User: The target is the PH domain of rat Arf-GAP with dual PH domain-containing protein 2.

Target sequence: NYLKQGFMEKTGPKHREPFKKRWFALDPQERRLLYYKNPLDAFEQGQVFLGSNEQGYEVWEGLPQGIRGNRWKVGLTVITPERKFVFTCPTEKEQREWLESLRGVLS

Starting minibinder: MKKKLYRAGVAVLTKDGKILRKKQFMEAKDDEEALKKLEKVLVKMVSDYLGVPESASELYNDKGDPVYAINLQIEEQ

In silico complex, binder last:
Amino acid sequence: NYLKQGFMEKTGPKHREPFKKRWFALDPQERRLLYYKNPLDAFEQGQVFLGSNEQGYEVWEGLPQGIRGNRWKVGLTVITPERKFVFTCPTEKEQREWLESLRGVLS
Amino acid sequence: MKKKLYRAGVAVLTKDGKILRKKQFMEAKDDEEALKKLEKVLVKMVSDYLGVPESASELYNDKGDPVYAINLQIEEQ
Repeated sequence: NYLKQGFMEKTGPKHREPFKKRWFALDPQERRLLYYKNPLDAFEQGQVFLGSNEQGYEVWEGLPQGIRGNRWKVGLTVITPERKFVFTCPTEKEQREWLESLRGVLS
Repeated sequence: MKKKLYRAGVAVLTKDGKILRKKQFMEAKDDEEALKKLEKVLVKMVSDYLGVPESASELYNDKGDPVYAINLQIEEQ
């Protein structure tokens, strides 16, 4: 049971690689944001564990300074104790829905 | 011992546009047995989504074509 699914683009851990489109699925029970190369792939390419705000996990509206190469201009940043994950969204509506859903899991 | 451990997964695009997924480990003697077990998982997943018995969940039409966009994957460990 996913709280939200849809396309976003992400870049690599150092934020220097091209943004690549992935299908994301938010699993609130497992507290994971899973991502797939194709919507019908059975196995995720990767995941982001989502701890609580008390544990240092946050989601911020927008992109950090210095981001280049993103074709979609709105997005969000997931803050974890170990790294930041940068995602771009195709529309502001998707941006708002992802923020709401992610903040719901983090709270 | 002839049994092997597989990672098996299924994804289905429903007619109302949702993607259902399930993955699990399973033991099987070969790929054919693993895929047969995975197909049973698929049937149960679709029937549970539709709210019907598994016997009423038809994955293929009279021509043998799948009625859903389906992906089955196995990986021997």

All structures and outcomes discussed here are computed predictions, and none comes from an experiment.

How does the binder fare with Arg7Val/Arg21His?

Reply: This candidate ranks higher and becomes the incumbent, the design that further swaps build on. On the binder's first strand, Val7 rests against target Phe43 as arginine did. On the second, His21 gives up the arginine's hydrogen bonds to target Gln5 and the Asp41 backbone. It keeps the Tyr36 contact and the bond to the Pro39 backbone, and adds packing and a hydrogen bond with Tyr2. A compact polar ring may suit these tyrosines, though either swap could supply the gain.

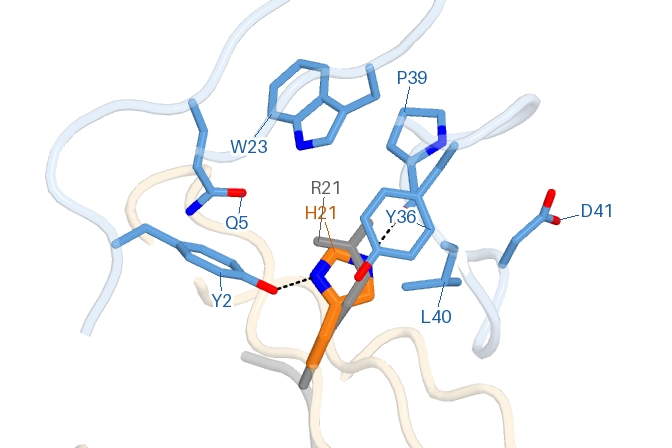
Arg21His near target Tyr2, Gln5, Tyr36 and Pro39, with the old side chain gray, the new one orange and target residues blue. The close-ups each come from a single predicted structure, whose polar contacts are dashed; a bond that most other predictions lack is treated as absent in the text.

User: What about Ala11Asp/Ile19Ser?

Reply: It ranks far lower, with no reliable placement on the target. In the incumbent, first-strand Ala11 touches target Leu40, while second-strand Ile19 lies against Trp23 and Pro39 and hydrogen-bonds through its backbone to Gln5. Polar replacements probably match these nonpolar surfaces poorly.

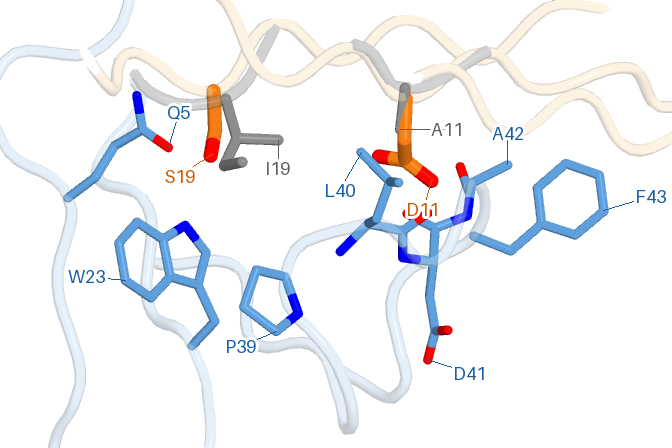
Ala11Asp/Ile19Ser laid onto the incumbent's pose, near target Trp23, Pro39 and Leu40.

User: What does Leu13Glu/His21Arg do?

Reply: The modelled interface deteriorates sharply. Binder Arg21 recovers its bonds to target Gln5 and the Asp41 backbone but loses Tyr2. First-strand position 13 only grazes target Leu40 with either side chain. This fits a preference for histidine at 21, although the new glutamate may also cost something.

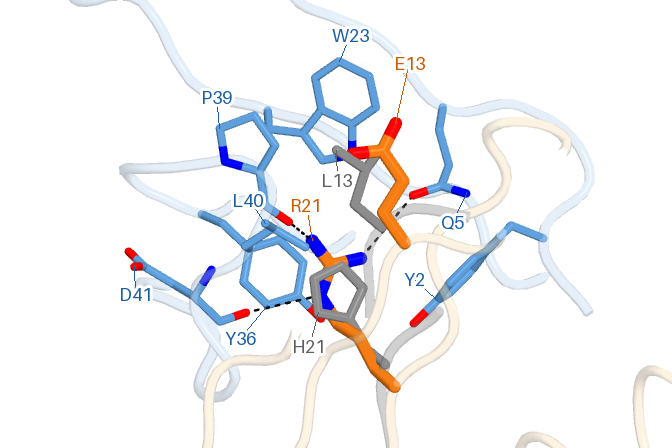
Leu13Glu/His21Arg with target Tyr2, Gln5, Tyr36 and Leu40.

User: And Val7Phe/His21Asp?

Reply: The pair is predicted to destabilize the complex greatly, leaving the binder's position uncertain. Aspartate lacks the ring that His21 sets against target Tyr2 and Tyr36, and nearby target Asp41 might repel it. Phenylalanine could also be too bulky where Val7 meets target Phe43.

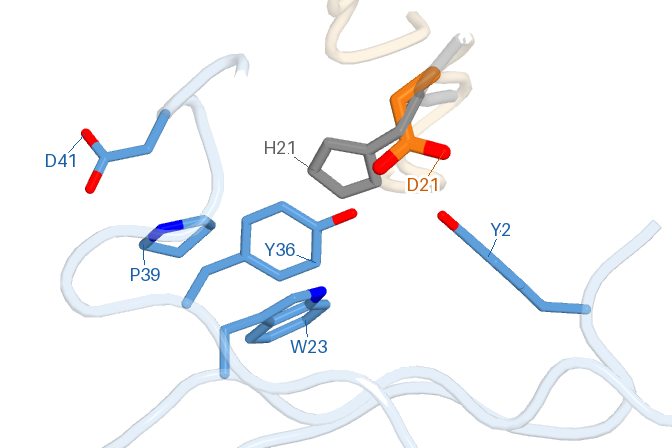
His21Asp laid onto the incumbent's pose, among target Tyr2, Tyr36, Pro39 and Asp41.

User: How does Ala8Leu/Ile19His compare?

Reply: It ranks far below the incumbent and has no dependable pose. Ala8, on the binder's first strand, hardly reaches target Phe43, whereas Ile19 covers target Trp23 and Pro39. A polar ring on that hydrophobic patch is a plausible cause, but the swaps cannot be separated.

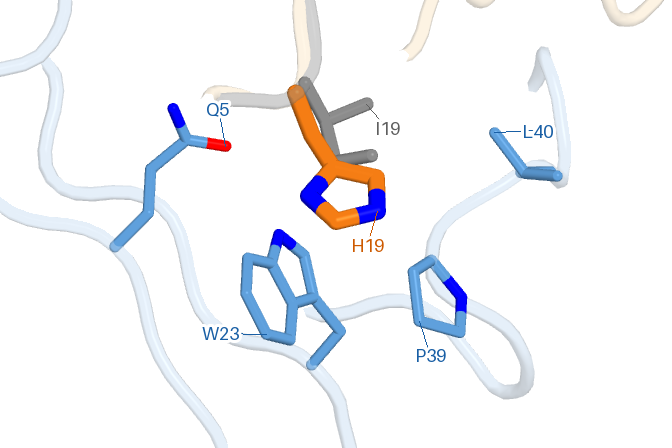
Ile19His beside target Gln5, Trp23, Pro39 and Leu40.

User: What happens with Leu13Val/Ile19Glu?

Reply: The modelled interface deteriorates severely, and the new contacts cannot be read with confidence. Binder Leu13 has only a glancing contact with target Leu40, so suspicion falls more on Glu19, which would bring a charge onto target Trp23 and Pro39.

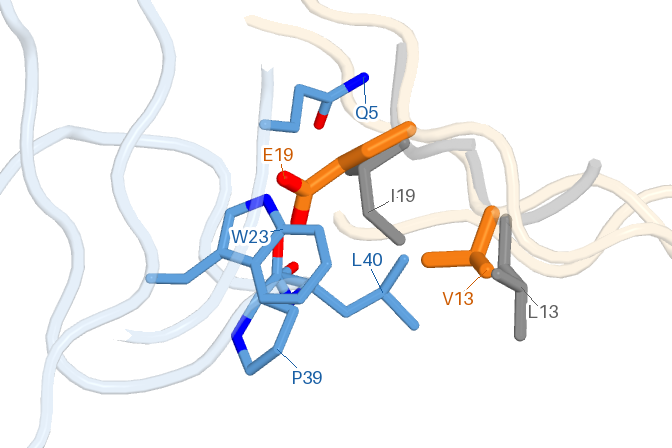
Leu13Val/Ile19Glu overlaid on the incumbent's pose, with target Trp23, Pro39 and Leu40.

User: What is the prediction for Gly9Ala/Gln73Tyr?

Reply: This candidate ranks much lower, without a trustworthy arrangement of the chains. First-strand Gly9 skims target Ala42 and Phe43. Third-strand Gln73 lies against both and hydrogen-bonds to the Ala42 backbone. Both swaps add bulk around the same target loop and may crowd it.

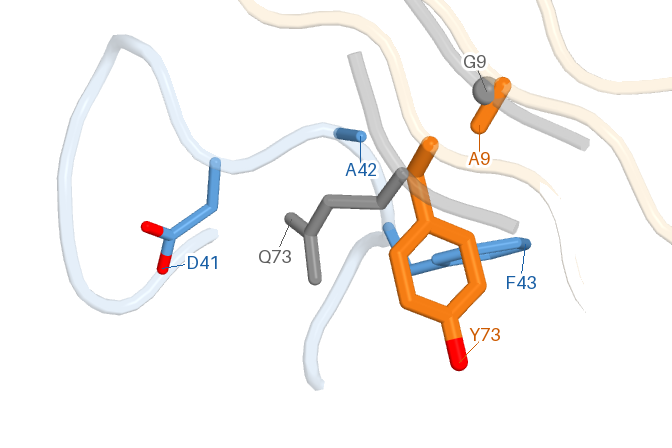
Gly9Ala/Gln73Tyr next to target Asp41, Ala42 and Phe43.

User: And Ile19Glu/His21Arg?

Reply: It is predicted to destabilize the complex strongly, and no clear pose emerges. The binder gives up both the isoleucine facing target Trp23 and Pro39 and the histidine reaching Tyr2. Each swap has already appeared in a much poorer candidate, though neither has appeared alone.

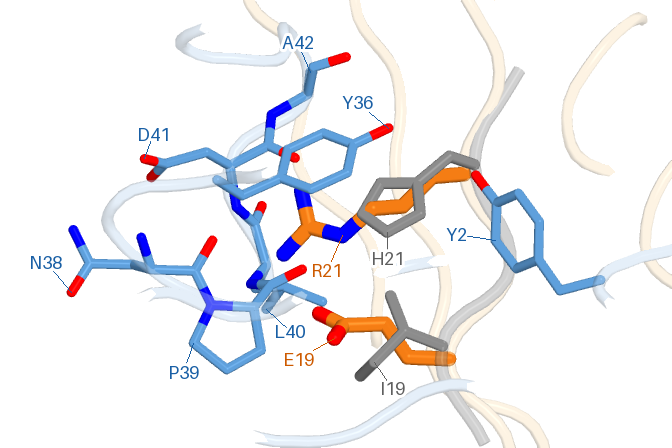
Ile19Glu/His21Arg placed on the incumbent's pose, near target Tyr2, Tyr36 and Pro39.

User: How about Val12Phe/Asn71Tyr?

Reply: That ranks far lower. On the binder's third strand, Asn71 hydrogen-bonds to the backbone of target Leu40. Tyrosine loses that bond and instead lies across Leu40, Asp41 and Ala42, so broader packing may be a poor trade for a short polar link. First-strand position 12 barely reaches target Leu40 before or after, though phenylalanine could disturb the binder's own fold.

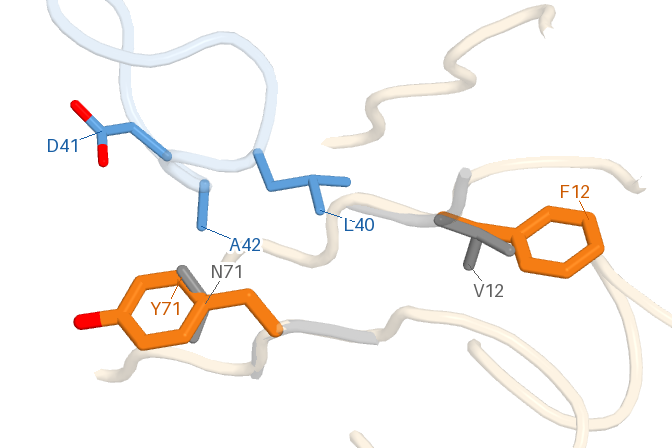
Val12Phe/Asn71Tyr with target Leu40, Asp41 and Ala42.

User: What comes of Gly9Arg/Glu75Arg?

Reply: The modelled interface deteriorates greatly, and the binder has no well-defined placement. Arginine may not fit where Gly9 passes target Ala42 and Phe43. The other swap reverses the charge of third-strand Glu75, which leans on that same Phe43 in the incumbent.

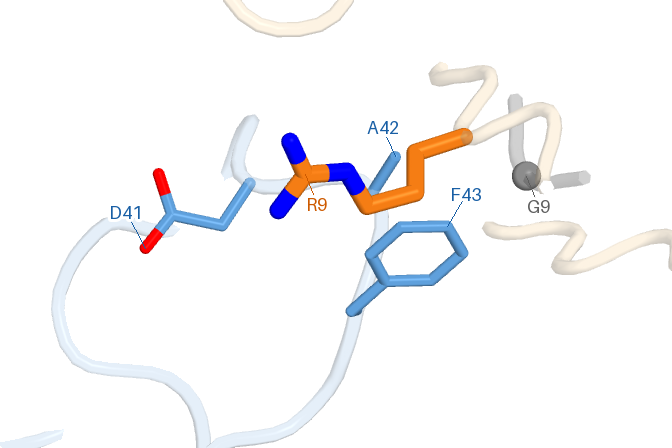
Gly9Arg laid onto the incumbent's pose, beside target Asp41, Ala42 and Phe43.

User: And Ala8Leu/Glu75Lys?

Reply: It ranks lower. Binder Leu8 stays as marginal to target Phe43 as alanine was, and Lys75 keeps the glutamate's contact with that ring. Elsewhere, binder His21 loses its packing against target Tyr2. That loss may matter, but the contacts at the swapped positions do not explain the drop.

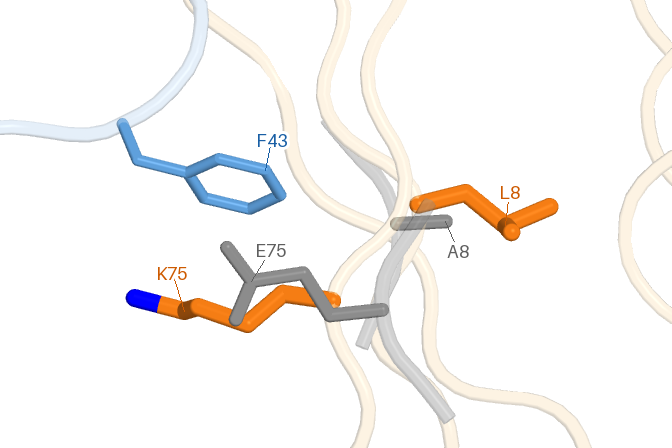
Ala8Leu/Glu75Lys around target Phe43.

User: Where does Ala8Glu/Leu13Val land?

Reply: It ranks far lower, and the binder adopts a different pose. Position 8 leaves its faint contact with target Phe43, and the glutamate meets target Phe7 and forms a salt bridge with target Lys21. Binder position 13, which brushed Leu40, now has no consistent partner. A new salt bridge need not be a gain when the whole binder shifts.

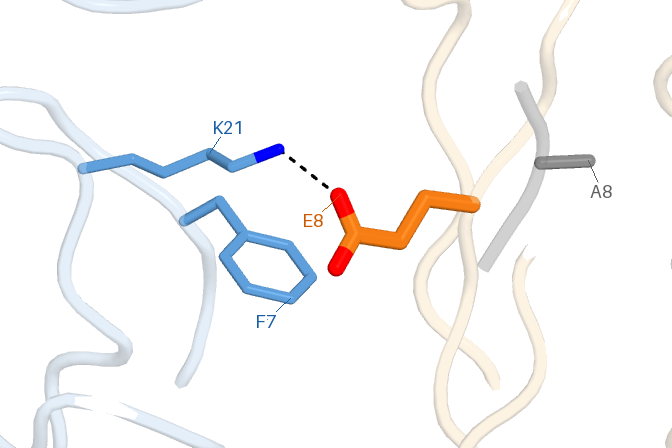
Ala8Glu with target Phe7 and Lys21, the incumbent laid onto the new pose.

User: What about Ala11Arg/Ile19Ser?

Reply: These swaps are predicted to destabilize the complex severely, with no reliable geometry. Arginine puts a long charged chain where Ala11 meets target Leu40, and serine removes most of the surface Ile19 offers Trp23 and Pro39. Both charges at binder position 11 have now fared badly, but always alongside Ile19Ser, which could explain both results.

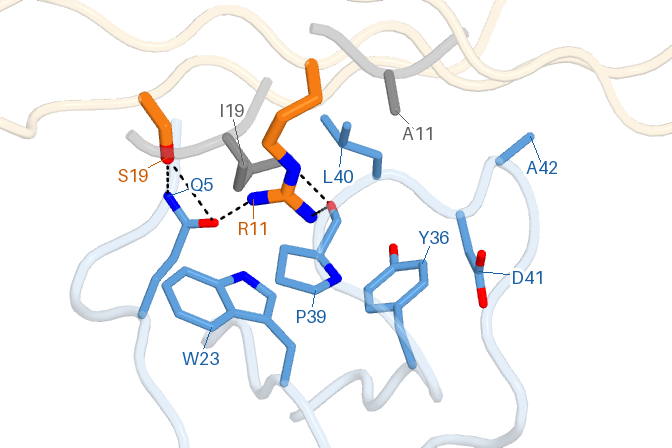
Ala11Arg/Ile19Ser near target Gln5, Trp23, Pro39 and Leu40.

User: How does Ala69Val/Asn71Ile do?

Reply: The modelled interface deteriorates steeply. An isoleucine side chain cannot make Asn71's hydrogen bond to the target Leu40 backbone, and it only skims Leu40 and Ala42. In a binder loop, position 69 loses its slight touch on Leu40. As with Tyr71, the missing bond is a likely contributor.

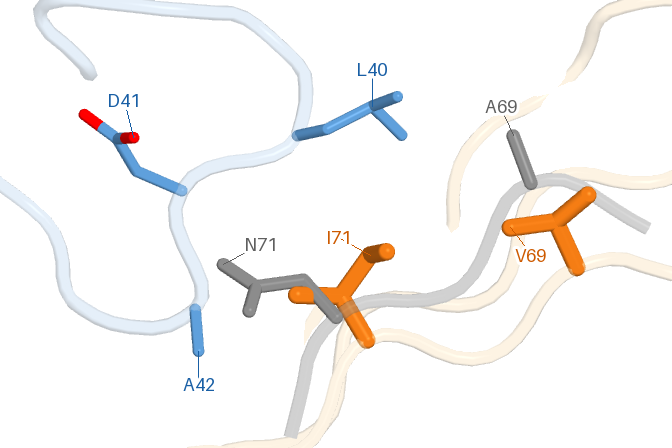
Ala69Val/Asn71Ile beside target Leu40, Asp41 and Ala42.

User: And Ala8Glu/Ala69Met?

Reply: The candidate ranks much lower and cannot be placed with confidence. Binder Ala8 and Ala69 only graze target Phe43 and Leu40, respectively, so their contacts do not account for so large a fall.

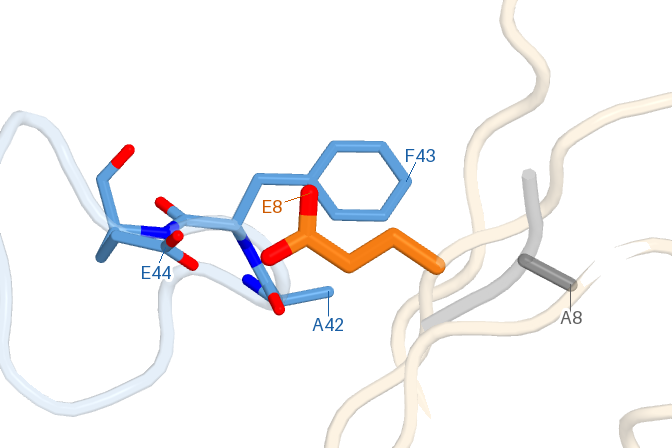
Ala8Glu overlaid on the incumbent's pose, with target Ala42, Phe43 and Glu44.

User: What does Val7Leu/Ala11Gly do?

Reply: It is predicted to stabilize the complex and becomes the new incumbent. Binder Leu7 keeps valine's contact with target Phe43, and its longer hydrophobic chain may fit the ring better. Gly11 exchanges alanine's packing against target Leu40 for light contact with Leu40 and Ala42. Dropping the methyl group might let that loop settle against the strand, but the contacts do not show which swap helps.

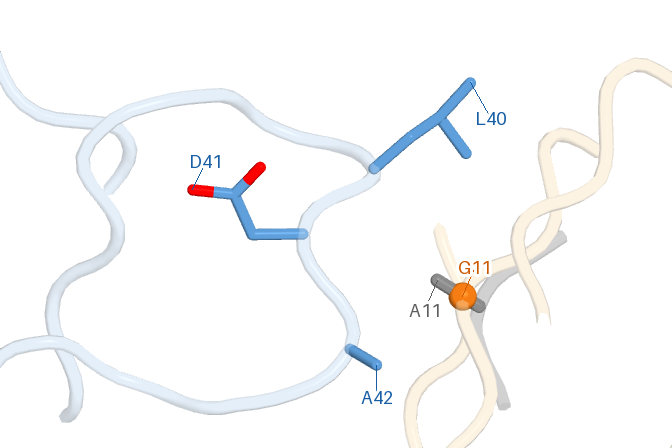
Ala11Gly next to target Leu40, Asp41 and Ala42.

User: How about Gly9Tyr/Gln73Met?

Reply: It ranks far below the new incumbent, with no dependable pose. Binder Gly9 lies just within reach of target Ala42 and Phe43, and an aromatic ring there could obstruct them. Gln73 in this incumbent simply rests on Phe43, which methionine might also manage, but its replacement may share the blame.

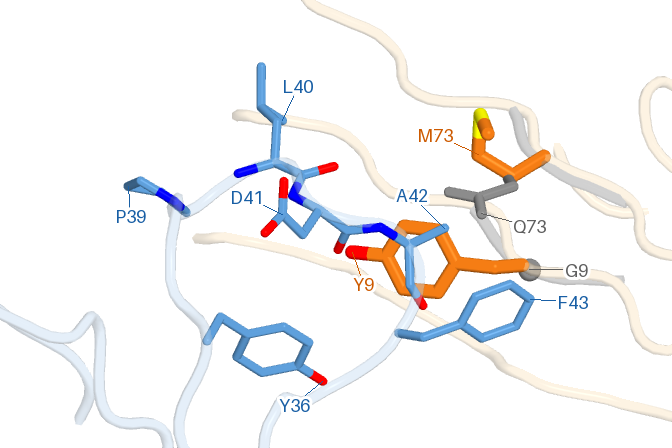
Gly9Tyr/Gln73Met laid onto the incumbent's pose, near target Leu40, Asp41, Ala42 and Phe43.

User: Which design is best overall?

Reply: The one carrying Arg7Leu/Ala11Gly/Arg21His relative to the start. It ranks far higher than the starting design, and its interface is predicted with confidence.

Final sequence: MKKKLYLAGVGVLTKDGKILHKKQFMEAKDDEEALKKLEKVLVKMVSDYLGVPESASELYNDKGDPVYAINLQIEEQ

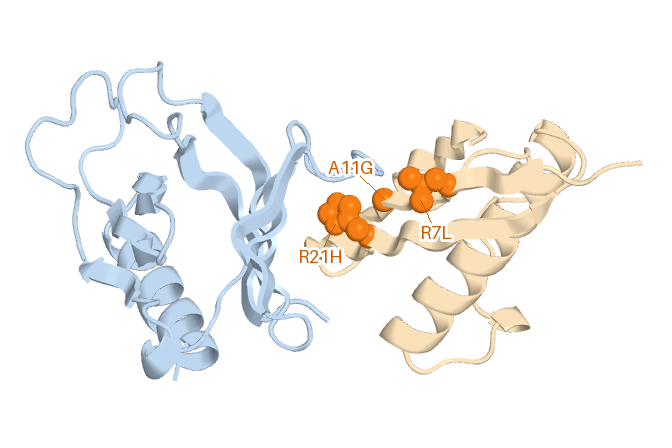
The whole final complex, with the target pale blue, the binder pale orange and side chains that differ from the start as orange spheres.

User: What does this target want from a binder?

Reply: The predictions favor binder strands that cover the target loop from Pro39 to Glu44 and the aromatic residues beside it. On the second strand, they favor a hydrophobic side chain at 19, where isoleucine meets target Trp23 and Pro39 while its backbone bonds to Gln5. At 21 they favor a polar ring: in the final model, histidine packs against and hydrogen-bonds to target Tyr2 and Tyr36, and also bonds to the Pro39 backbone.

Target Phe43 is surrounded by binder Leu7, Lys23, Gln73 and Glu75, with Lys23 also forming a salt bridge to target Glu44. An aliphatic side chain appears to suit position 7. Binder Asn71 supplies a short amide that bonds to the target Leu40 backbone, and the best design has glycine at 9 and 11, probably leaving room for the loop.

The predictions argue against polar or charged residues at binder position 19, aspartate or arginine at 21, larger residues at 9, and trading the Asn71 hydrogen bond for bulk. Candidates that alter the marginal positions 8, 12, 13 and 69 all rank lower too. Because every candidate pairs two swaps, each preference at a single position remains an inference.